# Design review: a minibinder against a SnoaL-like protein

The starting design is a 65-residue minibinder with an N-terminal loop and three helices, set against a SnoaL-like domain-containing protein from Actinomycetes.

Target sequence: MARLERVEAELALQRLAHNYCVAADGRDLPLWRSVWASEAVWETSADPDYIFTGIDAICVAVQRQWETFPVMQHGTVNQVLDIGSGSATGRCDVIIHVQLPDGGWITGGGTYEDRYERSDSGWRIGRRRVTAAFDLGPLSEVRP

Starting design: GRFFFAAAIARRLFSHVREYLIEHGVDPDYVDRLIRAARAGDDEAYRELLRLYYEVIRRARRRRR

Modelled complex:
């Protein structure tokens, strides 16, 4: 792969990670659809019940999140990519804030392990797997 | 299947909603039945739980004025 072509791919894949967050947080369904390959798999947990296959299922899933959380904010950092001739893999860490309807907040995070596909329309996520997911809570009392 | 976001966030959400509804006078047995069904993938139960949560919040806000 030529040097310029690799730099362009790295920038495009970074933008893709940004657009995932911007679309989810901004309730932008057209942008959300543009992030995913048509046969993409979104694994939000290792539990099969939390795996969404195909762009239509992925869009339904995010709309349920929009119905649940008045505010969401995702941030991704620490992206590391391995770029091939028409596919790529990558990982990044995510920090998530979601607001509940009563004004409370959940903060959490995890790691995205991704596969990407290139087509005539550009790079898209083919599989995003959430691993090491957690939420931050107050310290709890330890009782004997 | 289920449409819900990551299991960790879902667990925290249900725990919080349960506590809030019970504190505001909703029958604990009813809340627990709704949460159990929602966790098992019953979308109608999930939507009812959310509707109830919004309704209780709305009532609580009206009592302030």
């Amino acid at each position: 792969m030529a040097r310029l072509e690799r730099v362009e791919a790295e920038l495009a894949l970074q933008r893709l990670a940004h657009n995932y967050c911007v679309a989810a947080d901004g309730r932008d369904l057209p942008l959300w659809r543009s992030v995913w390959a048509s046969e993409a798999v979104w694994e939000t947990s290792a539990d099969p019940d939390y795996i969404f296959t195909g762009i239509d299922a992925i869009c339904v899933a995010v709309q349920r999140q929009w119905e649940t959380f008045p505010v969401m904010q995702h941030g991704t950092v620490n992206q590391v990519l391995d770029i091939g001739s028409g596919s790529a893999t990558g990982r990044c860490d995510v920090i998530i804030h979601v607001q509940l309807p009563d004004g409370g907040w959940i903060t959490g995070g995890g790691t995205y392990e991704d596969r990407y596909e290139r087509s005539d329309s550009g790079w898209r996520i083919g599989r995003r797997r959430v691993t090491a997911a957690f939420d931050l809570g107050p310290l709890s009392e330890v009782r004997p | 299947g289920r449409f819900f976001f990551a299991a960790a966030i879902a667990r925290r959400l249900f725990s919080h909603v349960r506590e809030y509804l019970i504190e505001h006078g909703v029958d604990p047995d009813y809340v627990d039945r709704l949460i159990r069904a929602a966790r098992a993938g019953d979308d109608e139960a999930y939507r009812e739980l959310l509707r109830l949560y919004y309704e209780v919040i709305r009532r609580a806000r009206r009592r302030r004025r």

In the binder's loop, R2 forms a salt bridge with target D49, and F5 rests on target Q65. Helix 1 lays A8, R12, L13, H16 and Y20 across a target surface that includes F69, L100, D102, I106 and A133 to D135. Helix 3 meets target R64, E67 and T68 at one end and target P101 and D102 farther along. All structures and binding outcomes here are computed, not measured.

## Step 1: F3W, A6S, L13E and D43V

With F3W, A6S, L13E and D43V, computed binding goes down sharply, and the start remains the running best. The variant has no reliable pose. L13E puts a charge where leucine lay against target F69, and D43V removes the salt-bridge partner of target R64. Either could hurt, but neither is tested alone.

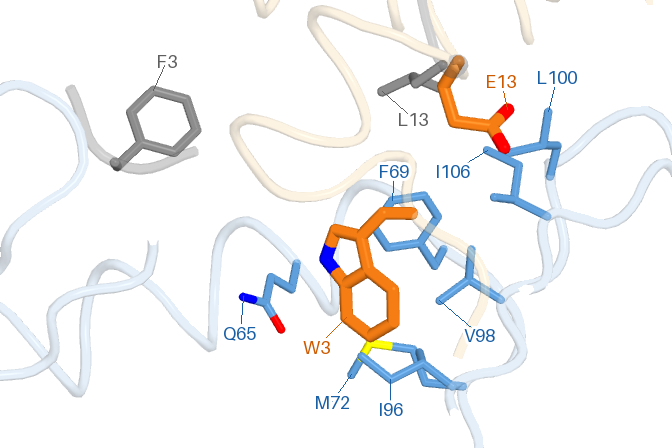
F3W and L13E, overlaid on the earlier pose near target Q65, F69 and L100, with old side chains gray, new ones orange and target residues blue. In every panel, a dashed line is a polar contact in that particular model; only those that persist from model to model count as bonds in the text.

## Step 2: F5Y, I9Y, R47Y and R61M

F5Y, I9Y, R47Y and R61M send computed binding far down and are dropped. The binder cannot be placed with confidence. A tyrosine may be too bulky where I9 grazes target F69 and I106, and R47Y gives up a salt bridge to target E67, but the cause is unresolved.

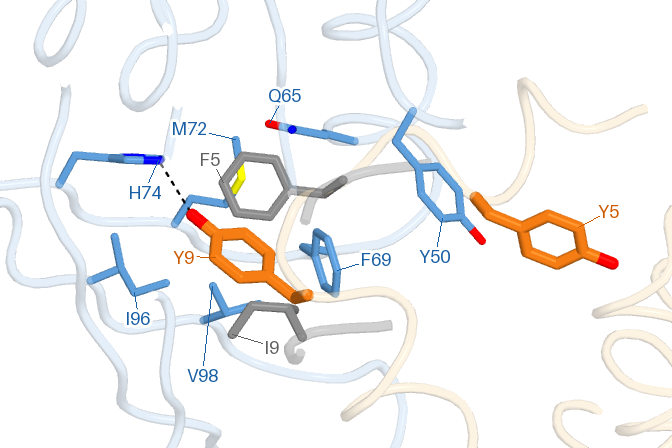
I9Y and F5Y with target Q65, F69, H74 and V98.

## Step 3: L13K, Y20L, D43P and Y53I

Under L13K, Y20L, D43P and Y53I, computed binding goes down steeply, so none is kept. No dependable pose emerges. The set removes both tyrosines that touch target D102, brings a charge beside target F69 and puts a proline in helix 3, leaving several possible explanations.

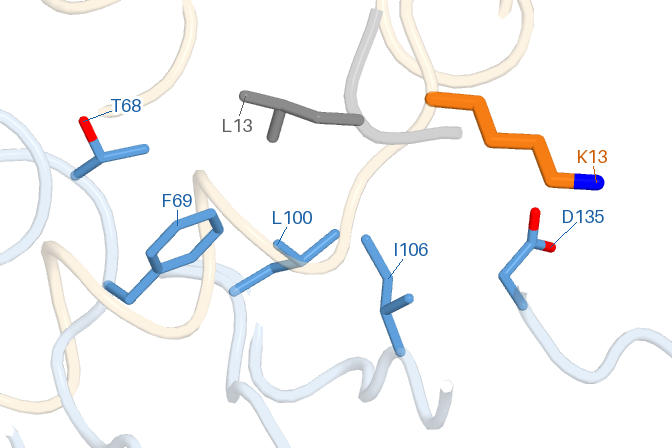
L13K, overlaid on the earlier pose near target T68, F69, L100 and I106.

## Step 4: F3R

F3R alone takes computed binding down and is set aside. The phenylalanine only brushes target F52, whereas the arginine lies against target F52 and D49 and forms a salt bridge with the latter. These added contacts do not explain the decline.

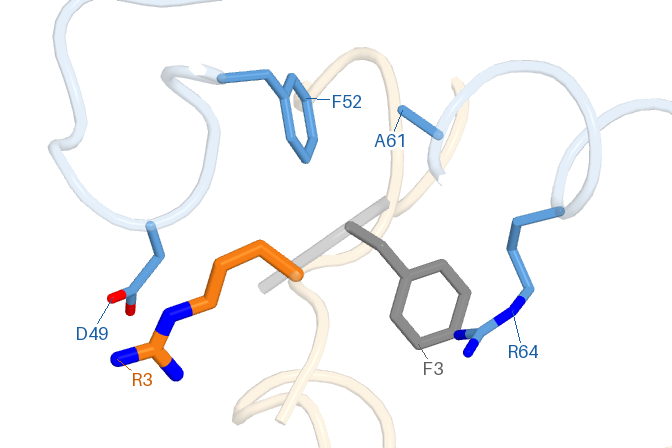
F3R with target D49, F52, A61 and R64.

## Step 5: I9K

Computed binding goes down with I9K, so isoleucine stays. I9 lightly touches target F69, I106 and D135; the lysine hydrogen-bonds to target Q65 and H74 and lies against F69 and V98. Binder A8 also loses target F134, though F5 and A7 gain contacts. Holding a charge among nonpolar side chains probably costs more than the hydrogen bonds return.

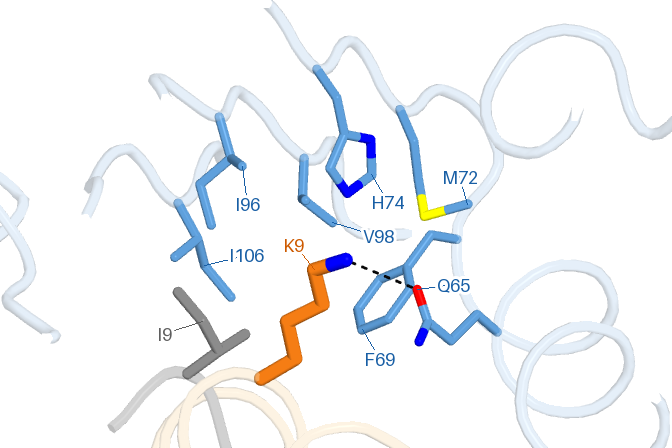
I9K with target Q65, F69, H74 and V98.

## Step 6: A6S, A7K, D32N and R47D

Together, A6S, A7K, D32N and R47D send computed binding far up, making this the running best. Where A7 hardly reached the target, K7 forms a salt bridge with target D47 and rests on Y50. R47D removes a positive charge near target R64, along with a salt bridge to target E67. S6 makes only glancing contact, and N32 has no steady partner.

The binder's loop gains backbone hydrogen bonds, while its D43 and Y46 lose their links to target R64 and T68. Better charge matching is a plausible cause, though no single replacement can be credited.

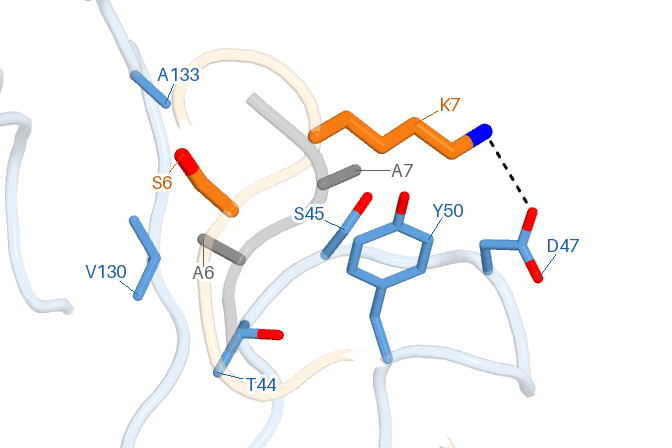
A7K and A6S with target T44, D47, Y50 and A133.

## Step 7: F3R

On the new running best, F3R again moves computed binding down and is not kept. F3 here lies against target D49 and Y50, with backbone hydrogen bonds to target T44 and D49. The arginine only skims the surface, and binder G1, R2 and F4 lose backbone hydrogen bonds too, suggesting that the whole loop loosens.

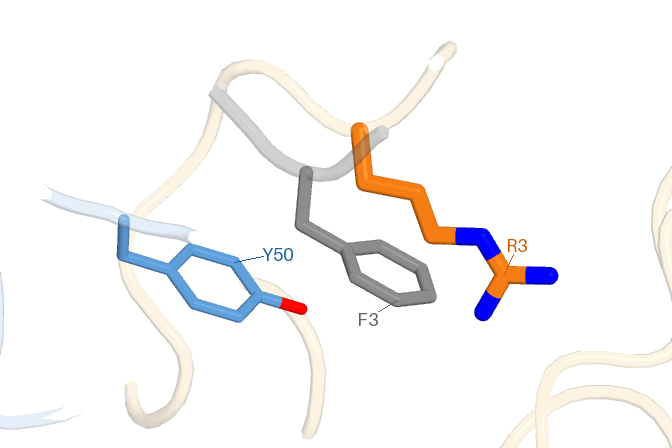
F3R near target Y50, with the old binder overlaid on the new pose.

## Step 8: R12L

R12L brings computed binding down, and arginine is retained. R12 stretches over target I106, D135, G137 and P138, while leucine reaches only I106 and D135. The binder's loop also loses backbone pairing with target D49 and I51. A long, positive side chain seems better suited to this patch with its acidic residue.

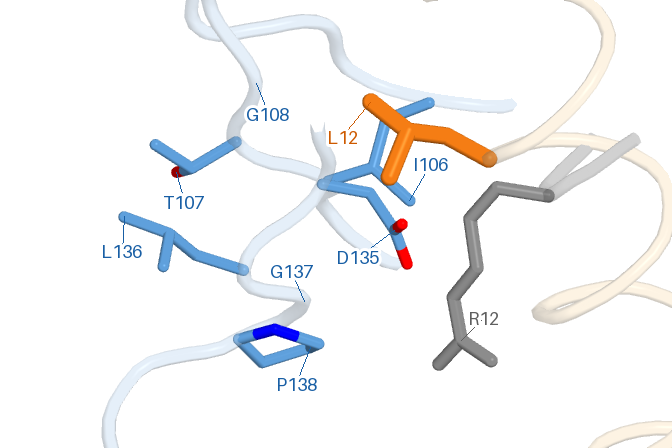
R12L with target I106, D135, G137 and P138.

## Step 9: S6H, R12L, Y20D and Y54A

Combining S6H, R12L, Y20D and Y54A drives computed binding far down, and the running best stands. There is no trustworthy pose to inspect. R12L is already unfavorable alone; in addition, Y20D may repel target D102, and Y54A removes a ring that rested on target P101.

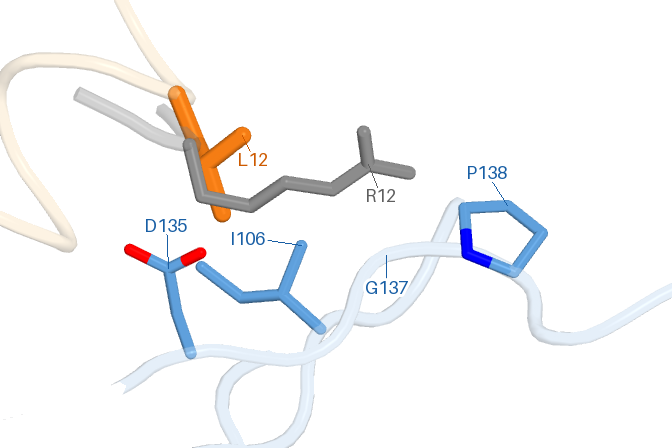
R12L beside target I106, D135, G137 and P138.

## Step 10: F5M, A8S, H16R and I57V

Computed binding goes up with F5M, A8S, H16R and I57V, and all four are carried forward. S8 keeps alanine's contacts with target A133 and F134 and adds hydrogen bonds to F134 and D135. R16 stays on target L100, loses G104 and exchanges histidine's hydrogen bond to D102 for a salt bridge. M5 keeps target F69 but loses V98, and V57 covers target P101 and D102 as isoleucine did.

Elsewhere, binder Y46 regains its hydrogen bond to target T68, and binder D47 pairs with target R64, although it also nears the like-charged target E67. The added polar contacts may drive the gain, but their shares are unknown.

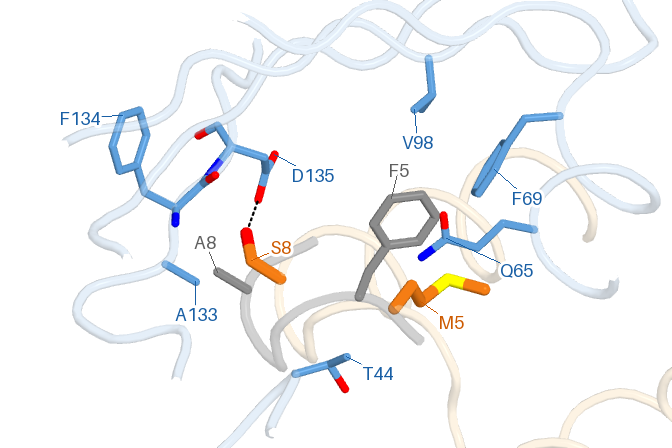
F5M and A8S with target F69, V98, A133, F134 and D135.

## Step 11: Y53L

With Y53L alone, computed binding goes down sharply, so tyrosine stays. Y53 lies against target P101 and D102 and hydrogen-bonds to D102, whereas the leucine variant has no reliable placement. Leucine lacks both the ring and the hydroxyl, which suggests that one or both help secure helix 3.

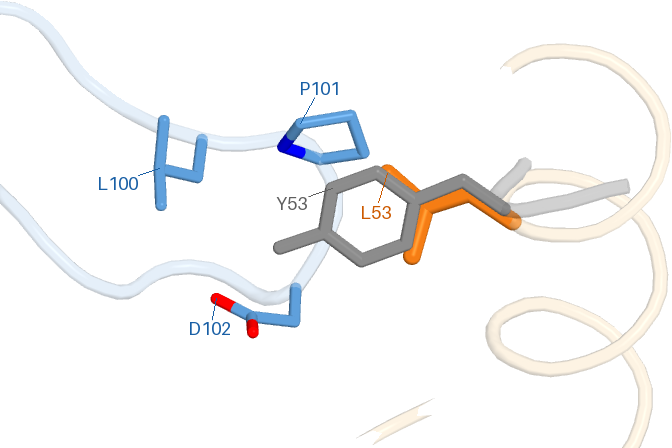
Y53L, overlaid on the earlier pose near target L100, P101 and D102.

## Step 12: F3K, R16G, D43A and Y46I

The replacements F3K, R16G, D43A and Y46I take computed binding far down and are discarded. The pose is too uncertain to read. R16G removes a salt bridge to target D102 and may destabilize helix 1, Y46I removes a hydrogen bond to target T68, and F3K resembles the unfavorable F3R.

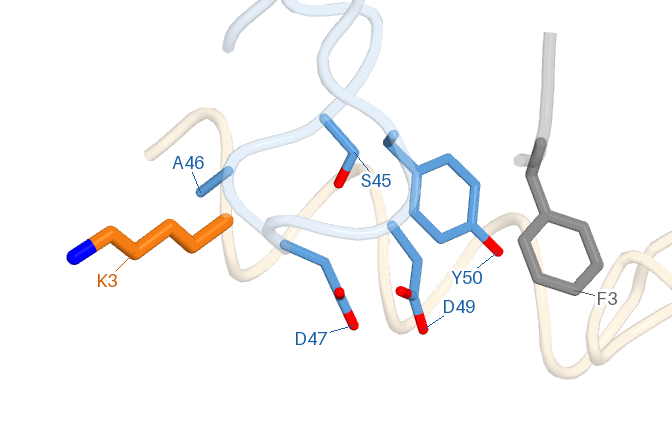
F3K, overlaid on the earlier pose near target D47, D49 and Y50.

## Step 13: I22L

I22L leaves computed binding essentially unchanged and is not adopted. Neither side chain makes steady contact with the target, so a neutral result is unsurprising for such a conservative swap.

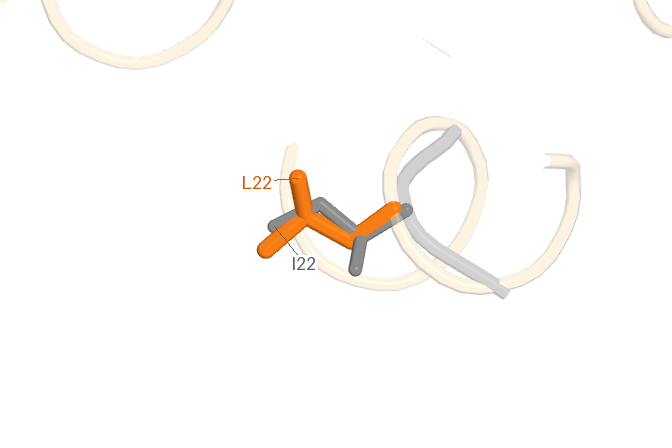
I22L, with no target residue close enough to be drawn.

## Step 14: L13F

L13F moves computed binding up and joins the running best. Leucine only grazes target T68, L100 and I106, while phenylalanine sits against T68, F69 and L100. The larger ring appears to fill nonpolar space that leucine leaves open. The loop shifts as well, with binder F3 leaving target T44, D49 and Y50 for A61, R64 and Q65, so the gain may not be wholly local.

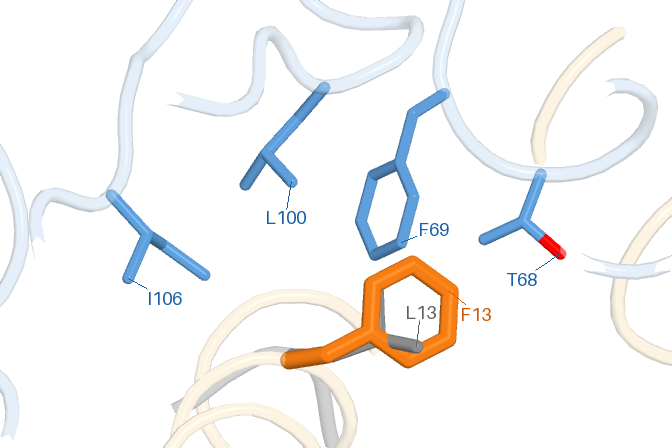
L13F with target T68, F69, L100 and I106.

## Step 15: R2P, K7E, Y30R and Y54K

Computed binding holds about level with R2P, K7E, Y30R and Y54K, and the running best stays as it is. P2 still touches target D49 and Y50, without arginine's salt bridge. E7 trades lysine's contacts with target D47 and Y50 for a hydrogen bond to S45. K54 keeps tyrosine's contacts with target E67 and P101, and position 30 remains off the interface. The two lost salt bridges seem dispensable here, unless the other replacements compensate.

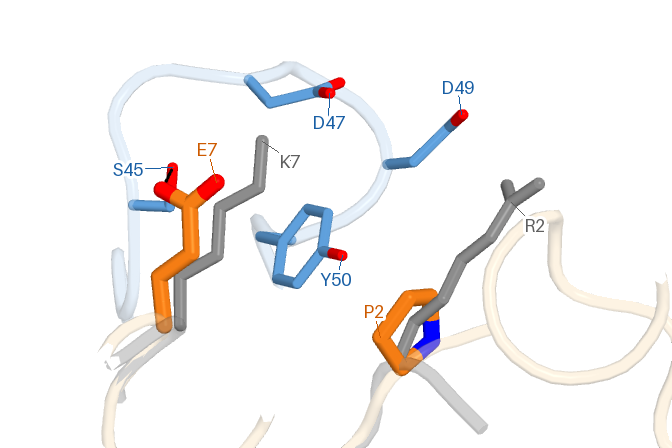
R2P and K7E with target S45, D47, D49 and Y50.

## Step 16: F3R

Tried in the shifted loop, F3R sends computed binding down once more and is rejected. F3 lies on target A61, R64 and Q65; the arginine instead turns to target D49 and Y50, forming a salt bridge with D49. Binder F4 takes the vacated site and loses target T44 and F69. The new charge pair apparently does not repay this rearrangement.

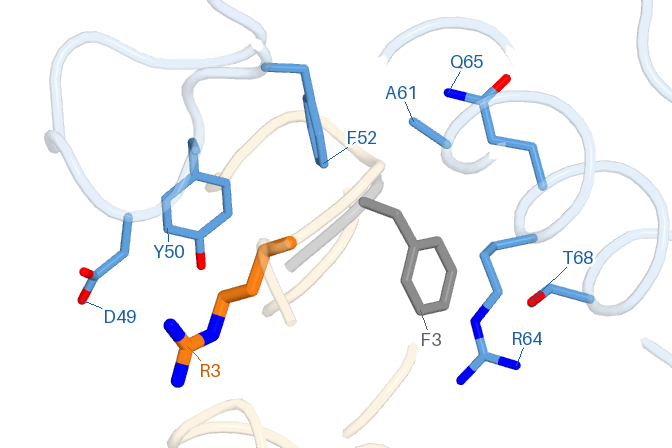
F3R with target D49, Y50, A61, R64 and Q65.

## Step 17: Y53I

Computed binding goes down with Y53I, and the tyrosine is kept. Isoleucine still touches target P101 but loses both the packing and the hydrogen bond to D102. Binder S8 also loses contacts with target A133 to D135. As with Y53L, an aliphatic side chain seems unable to stand in for tyrosine.

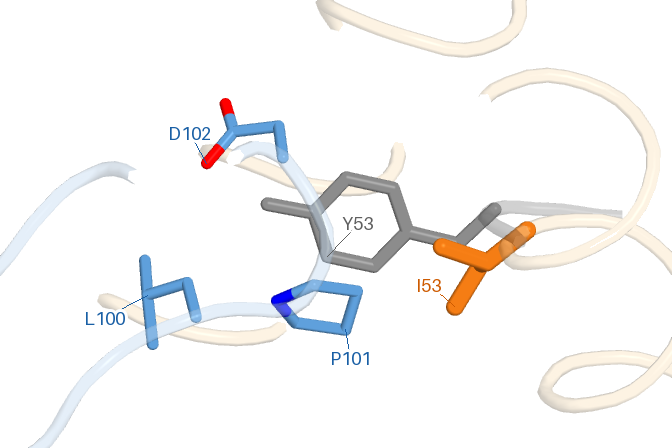
Y53I with target L100, P101 and D102.

## Step 18: F4W, S8A, R12Y and F13M

F4W, S8A, R12Y and F13M push computed binding far down, and none is carried forward. A8 loses serine's hydrogen bonds to target D135 and has no steady contact. Y12 keeps only target I106, losing the salt bridge to D135, and M13 keeps only target L100. W4 takes over the site of binder F3 on target A61, R64 and Q65. The thinning of contacts along helix 1 is a likely contributor.

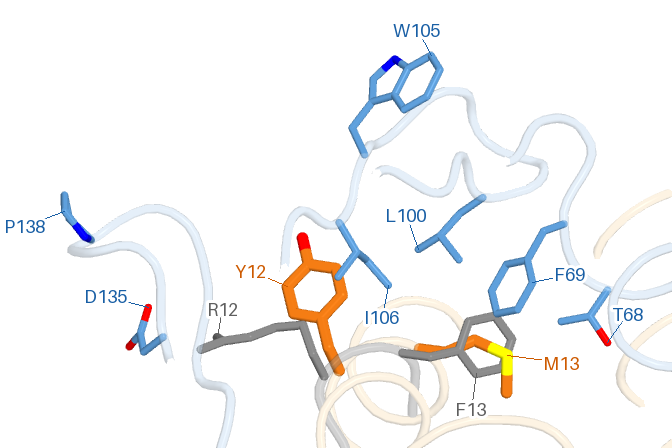
R12Y and F13M with target F69, L100, I106 and D135.

## Step 19: F13I

With F13I, computed binding goes down steeply, so phenylalanine remains. Isoleucine keeps target F69 and L100 and gains I106, but loses T68. Binder F3 and I9 also lose packing on target Q65 and I96, respectively. These changes look modest for so large a drop; a β-branched side chain may fit this space much less well than a flat ring.

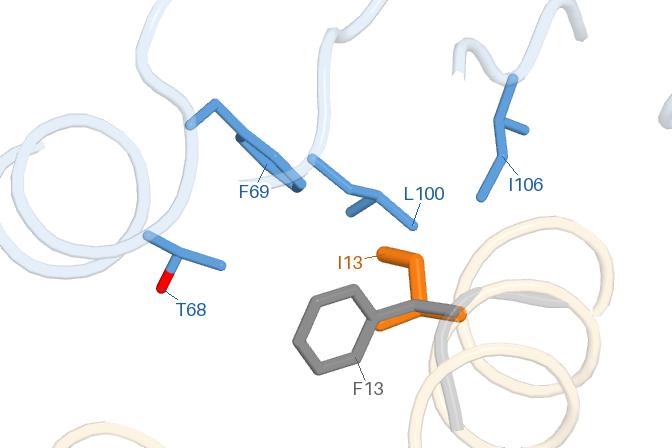
F13I with target T68, F69, L100 and I106.

## The final design

The best design overall comes from step 14 and carries F5M, A6S, A7K, A8S, L13F, H16R, D32N, R47D and I57V. Its computed binding is far above that of the start, and its interface is predicted with confidence.

Final sequence: GRFFMSKSIARRFFSRVREYLIEHGVDPDYVNRLIRAARAGDDEAYDELLRLYYEVVRRARRRRR

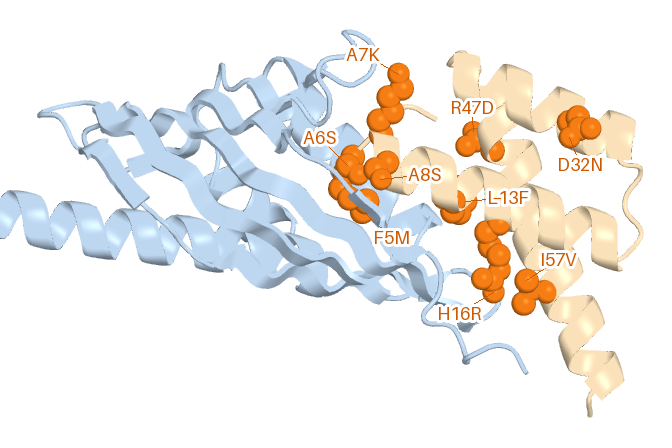
The whole final complex, with the target pale blue, the binder pale orange and side chains that differ from the start as orange spheres.

## What this target wants from a binder

The predictions favor a nonpolar center bordered by polar contacts. Binder M5, I9 and F13 cover the target surface around F69, I96, V98 and L100. Single replacements support phenylalanine over leucine or isoleucine at position 13, and isoleucine over lysine at 9. They also support F3 in the loop, R12 beside target I106 and D135, and Y53 against target P101 and D102.

A small hydrogen-bonding serine at 8 near target D135, an arginine at 16 near target D102 and an aspartate at 47 near target R64 also feature in the favored design, but each arrives within a group, so the evidence is weaker. Binder position 22 tolerates a conservative swap, and positions 2, 7, 30 and 54 tolerate the one joint change tried on all four.

The predictions argue against a positive charge at 3 or 9, leucine at 12, isoleucine at 13, and leucine or isoleucine at 53. An extra salt bridge or hydrogen bond is not enough by itself: F3R and I9K can each add such contacts while computed binding goes down.